Side-chain changes in a minibinder against the sulfurtransferase TusD

The target was TusD (DsrE family), a component of the TusBCD sulfur relay complex from Gammaproteobacteria.

Target sequence: MKFNLLINPIHSWQDSNDHALILVQSMINHGHQINAVFFYGESSQIAAKPDFQISWKKLIQQQTFDLLICRTMIEYHEIKPQLEPEFKIVGMGHLTLAMEQSDRTVELV

Starting binder sequence: MKKIVDRVRIPIFKTEEGSMYFIVERLENGSIPAVEIETSEEMSIEDLEEAAKDFIEEDFVEELGRVKAEDFEIEVRKEGNKYIYKIIKKQ

Co-folded model of the target and the binder:
Amino acid sequence: MKFNLLINPIHSWQDSNDHALILVQSMINHGHQINAVFFYGESSQIAAKPDFQISWKKLIQQQTFDLLICRTMIEYHEIKPQLEPEFKIVGMGHLTLAMEQSDRTVELV
Amino acid sequence: MKKIVDRVRIPIFKTEEGSMYFIVERLENGSIPAVEIETSEEMSIEDLEEAAKDFIEEDFVEELGRVKAEDFEIEVRKEGNKYIYKIIKKQ
Repeated sequence: MKFNLLINPIHSWQDSNDHALILVQSMINHGHQINAVFFYGESSQIAAKPDFQISWKKLIQQQTFDLLICRTMIEYHEIKPQLEPEFKIVGMGHLTLAMEQSDRTVELV
Repeated sequence: MKKIVDRVRIPIFKTEEGSMYFIVERLENGSIPAVEIETSEEMSIEDLEEAAKDFIEEDFVEELGRVKAEDFEIEVRKEGNKYIYKIIKKQ
């Protein structure tokens, strides 16, 4: 199956990010495809955190998928991005397209 | 009748004045995006349409290029002490 993963933390975006890395690795190991990972809510802070971005860059080497950060949250929180080339800032309409290109979307809080 | 095969409801903003959600219902072919605003305060329909139109045009036109503000309508309902405004693509 082909999945999107939405990271939209309730408590700690760093914990949610760590759990997302584990989940994506497990999905790859079980023969699933990842279409896109979306960083919503407080996980948009990853845009200014290169150390956290490096872990995702390693996963992309195993299987290519999109790493997409919510533009609305970047603008709202006035985040100054320091992005690795694999990451893109996108609007909410991109989620609509990603869902049409995949089988299932899973939200991780 | 169209079959919904996947659905998300994502909080965009949560404030003391209200909350805004982005909703996508994925179909077998295509999808239905919507913005939902929940608030304890009554809002002018005209102000709501203008704000939602600008928001939709900025995000959807820039990313998708196929969606226009005229393709959406606003539904209003009350649940308990909250007003729920839903900006949803016309069917």

All structures and binding outcomes reported here are predictions drawn from modelled interfaces, and none was measured.

Variant 1. Model output for p.Asp6Glu + p.Arg66Phe indicated improved binding relative to the starting design. On the binder's first strand, Glu6 still packed against target Met99 and Arg104 and hydrogen-bonded to the Thr105 backbone, but lacked the salt bridge of Asp6 to Arg104. Phe66, in a loop, gave up a salt bridge to target Glu100 and found no steady partner. New packing of binder Ile12 on target Thr72, and of binder Ile32 on target Met99 and Glu100, may have compensated. Both changes were carried forward.

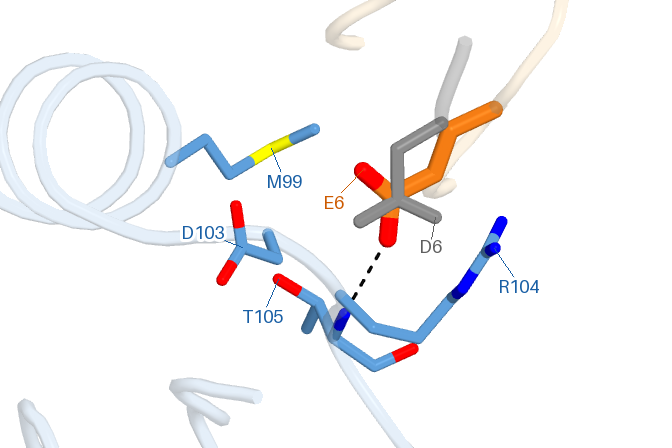
The p.Asp6Glu site with target Met99, Arg104 and Thr105; the old side chain is gray, the new one orange and target residues blue. Only one of the repeated predictions is pictured each time, with dashes for its possible hydrogen bonds; only those that persist from model to model count as bonds in the text.

Variant 2. For binding to the target, p.Pro11Ser + p.Leu64Thr was predicted to be very harmful compared with the best design so far. Binder Pro11, on the first strand, had rested against target Asn8, and helical Leu64 against target His94. The variant could not be placed reliably, possibly because it lost proline's rigidity, leucine's nonpolar surface or both.

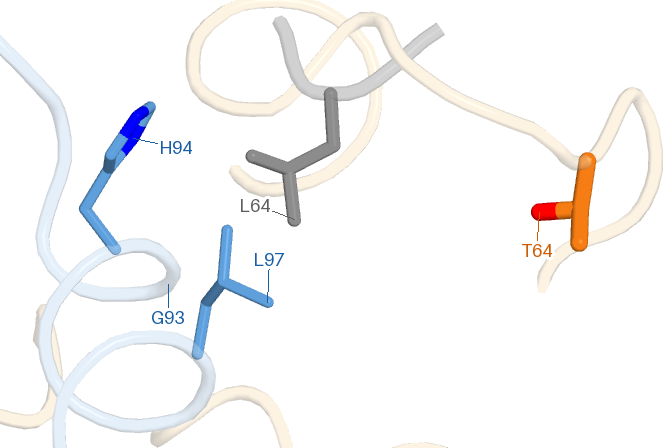
The p.Leu64Thr site, overlaid on the earlier pose, with target Gly93, His94 and Leu97.

Variant 3. With p.Val24Glu + p.Asp59Lys + p.Leu64Ile introduced, binding was expected to weaken sharply, and no dependable complex emerged. Binder Asp59, in the helix, had formed a salt bridge with target Arg71 and hydrogen bonds to the Met92 and Gly93 backbone. Lysine would probably repel that arginine. Burying a charge where second-strand Val24 had met target Met99, or reshaping the Leu64 contact with target His94, could also have contributed.

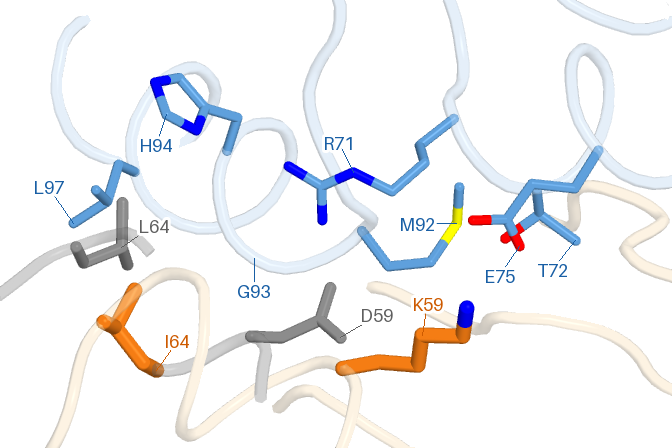
The p.Asp59Lys and p.Leu64Ile sites with target Arg71, Met92, Gly93 and His94.

Variant 4. Modelling of p.Phe60Tyr gave severely impaired binding. Phe60 in the binder helix had lain against target Gly93, whereas tyrosine made no lasting contact, and binder Ile32 also left target Met99 and Glu100. Glycine allows a ring to approach the backbone closely, and the added hydroxyl may not have suited that fit.

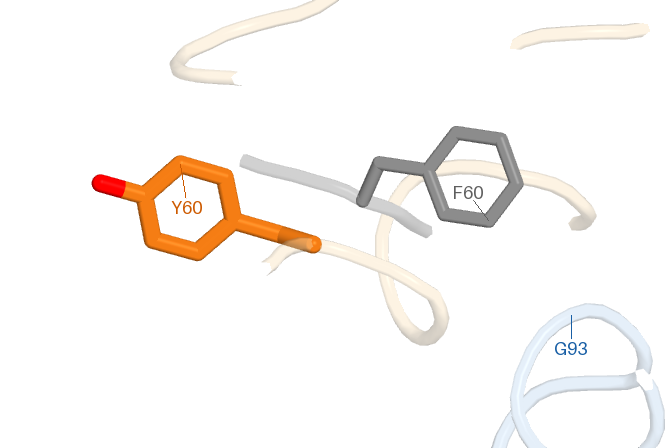
The p.Phe60Tyr site with target Gly93.

Variant 5. For predicted binding, p.Glu6Leu was highly detrimental, leaving the binder's placement uncertain. Binder Glu6 had packed against target Met99, Arg104 and Thr105 and hydrogen-bonded to the Thr105 backbone. Leucine's side chain cannot form hydrogen bonds, and a negative charge presumably suited the neighbourhood of Arg104 better.

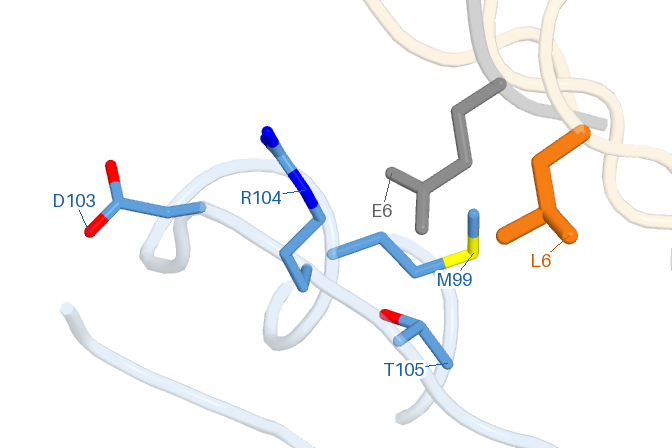
The p.Glu6Leu site with target Met99, Arg104 and Thr105.

Variant 6. When p.Pro11Tyr was introduced, computed binding fell steeply and the model settled on no credible arrangement. Binder Pro11 had packed against target Asn8. Its ring restricts the backbone and may have held the first strand in a shape that tyrosine could not maintain.

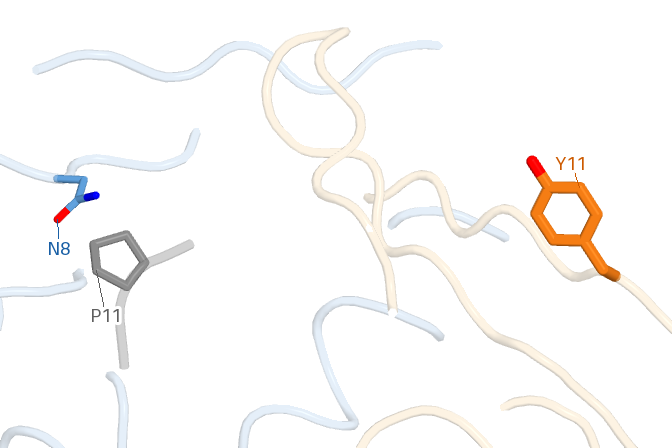
The p.Pro11Tyr site, overlaid on the earlier pose, with target Asn8.

Variant 7. Model output for p.Glu6Arg + p.Phe55Met + p.Glu63Arg showed greatly impaired binding, with no reliable pose. Binder Glu6 had lain against target Arg104, and helical Glu63 had formed a salt bridge with target Arg71, so both charge reversals probably introduced repulsion. Binder Phe55 had only grazed target Met92 and Gly93, and the effect of replacing it could not be separated.

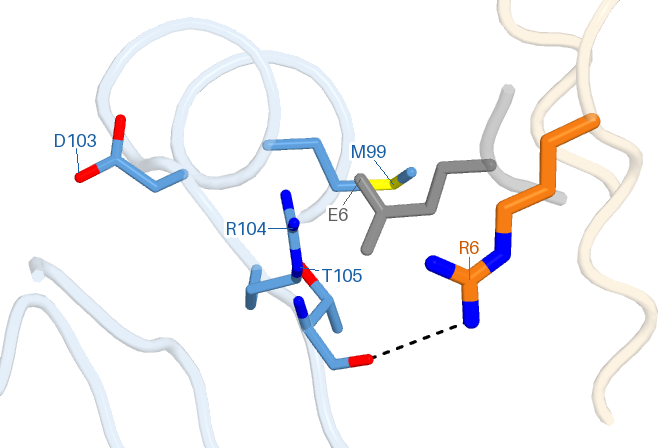
The p.Glu6Arg site with target Met99, Arg104 and Thr105.

Variant 8. For binding to the target, p.Phe60Leu + p.Glu63His + p.Leu64Val was modelled as strongly unfavorable. None of the new helix residues held a steady contact. Binder position 60 left target Gly93, position 64 left His94, and position 63 lost its Arg71 salt bridge, Val90 packing and Gly91 backbone hydrogen bond. Smaller nonpolar side chains and the missing acid plausibly loosened this face of the helix.

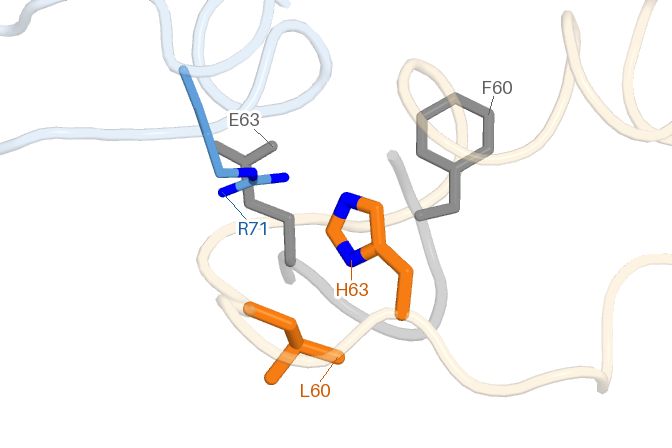
The p.Glu63His and p.Phe60Leu sites with target Arg71, the old binder overlaid on the new pose.

Variant 9. With p.Pro11Thr + p.Arg26Val + p.Asp59Ile, binding was predicted to weaken greatly, and the complex was unresolved. Besides replacing binder Pro11 next to target Asn8, the variant removed two polar anchors. Second-strand Arg26 had hydrogen-bonded to the backbone of target Met99 and Ser102, and Asp59 had paired with target Arg71. Nonpolar side chains could supply neither interaction.

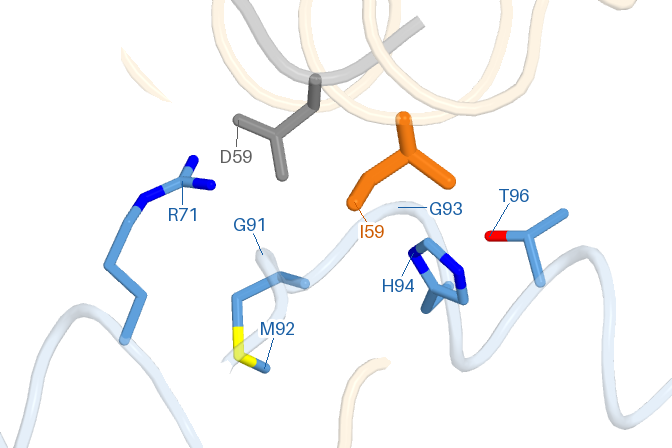
The p.Asp59Ile site, overlaid on the earlier pose, with target Arg71, Met92 and Gly93.

Variant 10. Modelling of p.Ile10Leu + p.Arg26Lys + p.Ser31Lys gave improved binding. On the first strand, Ile10 had packed against target Leu6, Tyr40 and Met92; Leu10 kept Tyr40 and added a hydrogen bond to it through the binder backbone. Lys26 retained packing on target Met99 and the bond to the Ser102 backbone. Lys31, replacing an unengaged loop serine, only brushed target Glu100. Binder Met1 and Lys2 newly reached target Val109 and Val106, respectively, while binder Glu6 largely disengaged. No single change could be credited, and all three were carried forward.

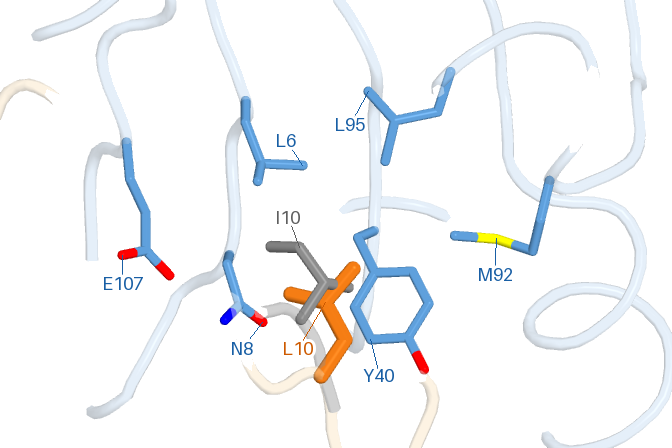
The p.Ile10Leu site with target Leu6, Asn8, Tyr40 and Met92.

Variant 11. For predicted binding, p.Lys2Pro + p.Asp59Glu + p.Phe60Leu was very harmful relative to the new best design so far. Binder Pro2 packed against target His19, Leu23 and Leu108 instead of Val106, and binder Met1 left target Val109. Glu59 hydrogen-bonded to target Thr72 but lost the Arg71 salt bridge and Gly93 backbone bond, while Leu60 again missed target Gly93. The new contacts apparently could not offset these losses.

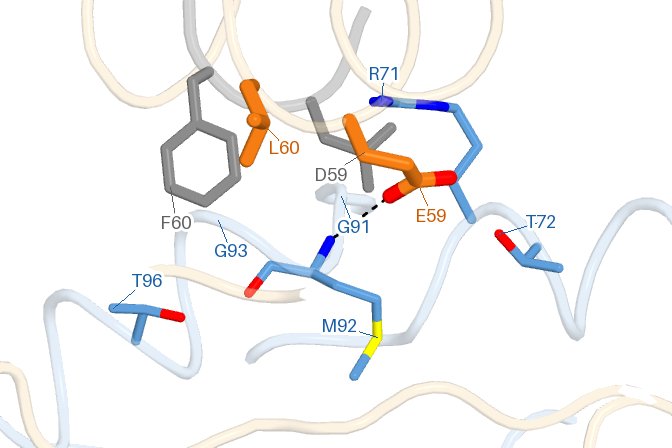
The p.Asp59Glu and p.Phe60Leu sites with target Arg71, Thr72, Met92 and Gly93.

Variant 12. Once p.Glu6Phe + p.Leu10Met was introduced, binding was expected to be far weaker, and no trustworthy pose was found. Binder Glu6 had by then been only marginally in touch with target Met99, while Leu10 had engaged target Tyr40. An exposed aromatic ring or the more flexible methionine may have unsettled the first strand.

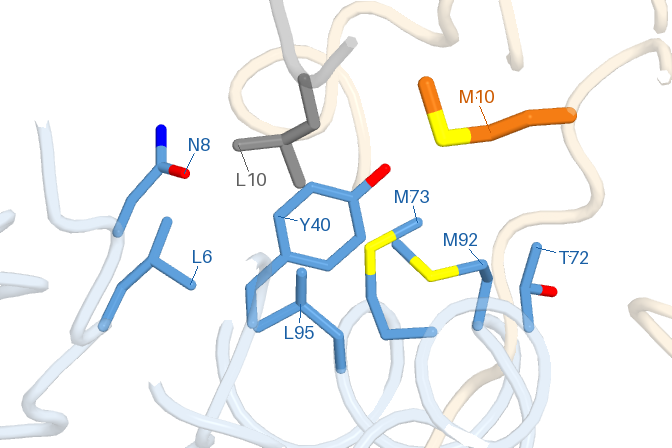
The p.Leu10Met site, overlaid on the earlier pose, with target Leu6, Tyr40 and Met92.

Variant 13. Model output for p.Phe22Pro + p.Leu64Arg indicated severely impaired binding and an undefined complex. Binder Phe22 had packed against target Tyr40, Thr72 and Met92. Proline removed that aromatic surface and probably disrupted the second strand, while arginine put a charge where binder Leu64 had covered target Gly93 and His94.

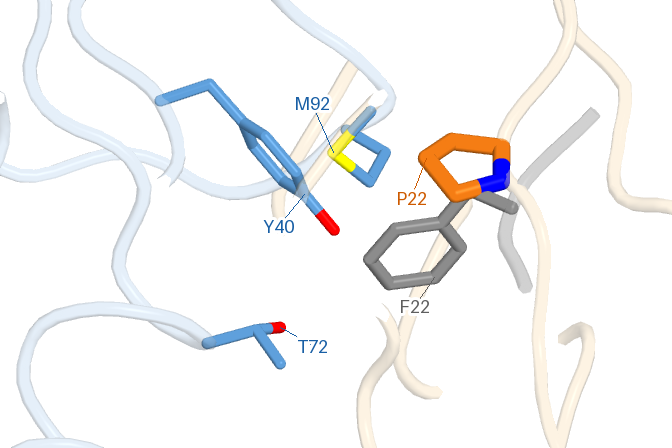
The p.Phe22Pro site, overlaid on the earlier pose, with target Tyr40, Thr72 and Met92.

Variant 14. For binding to the target, p.Pro11Glu was computed to be highly damaging, and the binder had no well-defined position. The backbone of binder Pro11 had hydrogen-bonded to target Tyr40. Glutamate could in principle do the same, which suggested that proline mattered for the shape it imposed.

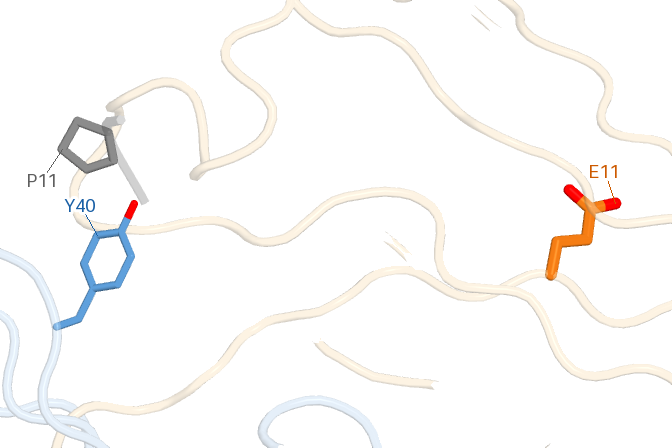
The p.Pro11Glu site, overlaid on the earlier pose, with target Tyr40.

Variant 15. With p.Lys2Asn introduced, binding was predicted to improve greatly. Lys2, in the binder's N-terminal loop, had packed against target Val106, whereas the shorter, neutral asparagine had no steady partner. Binder Val24 shifted from target Leu95 to Met99. These small differences did not explain the size of the gain. The change was carried forward.

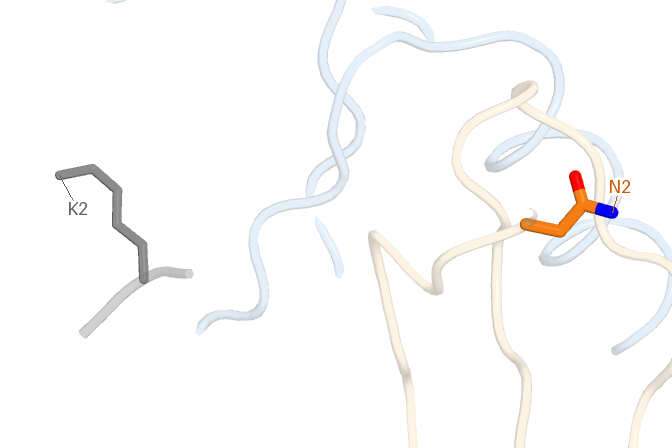
The p.Lys2Asn site, the old binder overlaid on the new pose, with no target residue near enough to be drawn.

Variant 16. Modelling of p.Asp59Glu gave much weaker binding than the best design so far, which now included Asn2. Binder Glu59 kept the salt bridge to target Arg71 and the bonds to the Met92 and Gly93 backbone, and added packing on Gly91. The contacts therefore did not account for the loss, although the longer side chain may have been strained in this site.

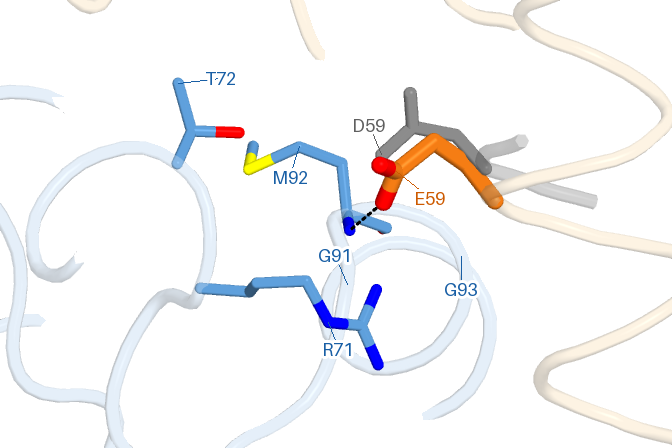
The p.Asp59Glu site with target Arg71, Gly91, Met92 and Gly93.

Variant 17. For predicted binding, p.Pro11Glu, now in the Asn2 background, was again very harmful. No reliable complex formed to preserve the hydrogen bond between the binder's Pro11 backbone and target Tyr40. The apparent need for proline thus persisted after the N-terminal change.

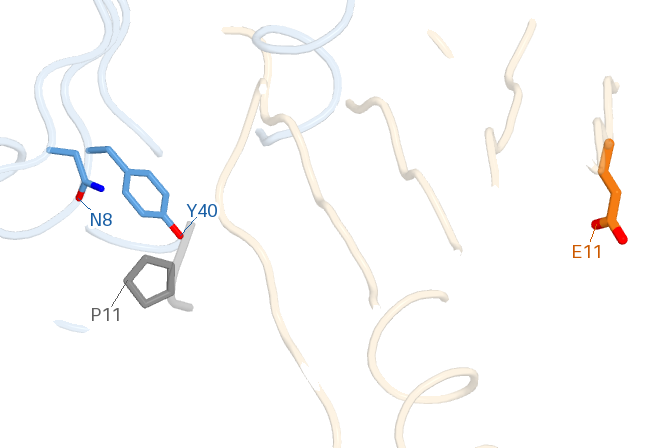
The p.Pro11Glu site, overlaid on the earlier pose, with target Asn8 and Tyr40.

Variant 18. When p.Leu27Glu + p.Asp59Glu + p.Leu64Ala was introduced, computed binding weakened sharply. Binder position 27, on the second strand, had no steady target contact before or after. Glu59 kept only its bond to the target Met92 backbone, and Ala64 merely skimmed target His94 and Leu97, where leucine had covered Gly93 and His94. Binder Phe13 and Phe55 also left target Tyr76 and Met92, respectively, suggesting a generally looser fit.

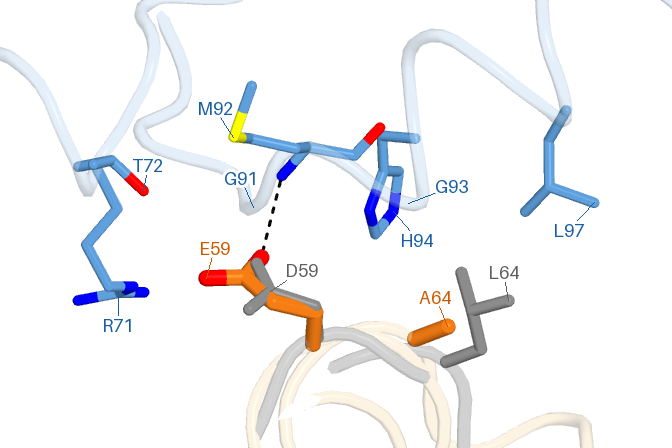
The p.Asp59Glu and p.Leu64Ala sites with target Arg71, Met92, His94 and Leu97.

Variant 19. Model output for p.Phe13Met + p.Asp59Glu + p.Leu64Ala showed greatly impaired binding. Binder Met13 lost the aromatic packing of Phe13 on target Tyr76. Glu59 kept the salt bridge to target Arg71 but not the Gly93 backbone bond, Ala64 again made only glancing contact, and binder Glu63 lost target His94. Since p.Asp59Glu alone had fared badly, the cost of the other changes remained uncertain.

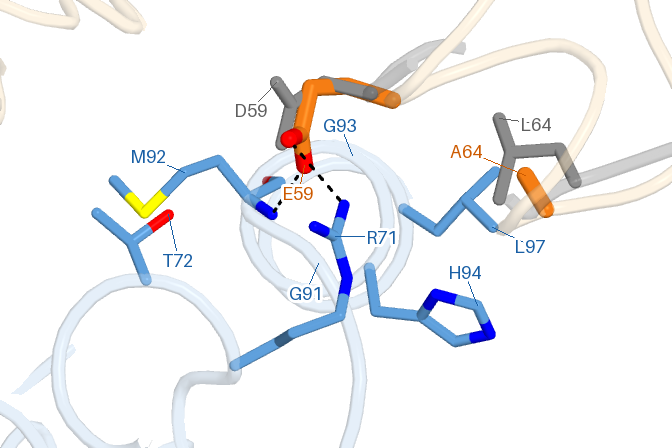
The p.Asp59Glu and p.Leu64Ala sites with target Arg71, Gly93, His94 and Leu97.

The best design overall was variant 15, which carried p.Lys2Asn + p.Asp6Glu + p.Ile10Leu + p.Arg26Lys + p.Ser31Lys + p.Arg66Phe. Its interface was modelled with confidence, and its predicted binding was far better than that of the starting design.

Final binder sequence: MNKIVERVRLPIFKTEEGSMYFIVEKLENGKIPAVEIETSEEMSIEDLEEAAKDFIEEDFVEELGFVKAEDFEIEVRKEGNKYIYKIIKKQ

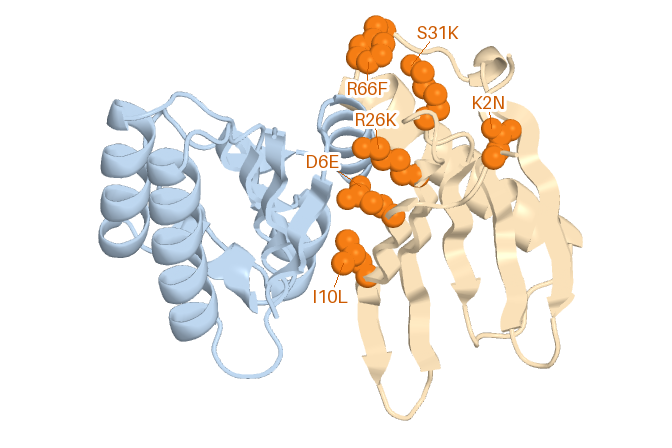
The final complex, with the target pale blue, the binder pale orange and side chains that differ from the start as orange spheres.

The predictions favored a binder helix with acids at positions 59 and 63, facing target Arg71 and the backbone from Gly91 to Gly93. Position 59 specifically favored aspartate over glutamate. Beside these acids, Phe55, Phe60 and Leu64 covered target Met92, Gly93 and His94, and even tyrosine at 60 was disfavored. Changes at 55, 63 and 64 were tested only in combination, so their individual importance was less certain.

On the strands, the predictions favored Pro11 beside target Tyr40, amid nonpolar side chains: binder Val8 and Leu10 against target Leu6, Phe13 against Tyr76, Phe22 against Met92 and Val24 against Met99. In the loops, binder Ile32 and Phe66 rested on target Glu100 and Leu97. Asparagine was preferred to lysine at binder position 2, and an acid fared best at position 6, although neither held a steady contact in the final model. The models argued against replacing Pro11, lengthening Asp59, placing positive charge opposite target Arg71 or Arg104, and shrinking the nonpolar side chains over target Gly93 and His94.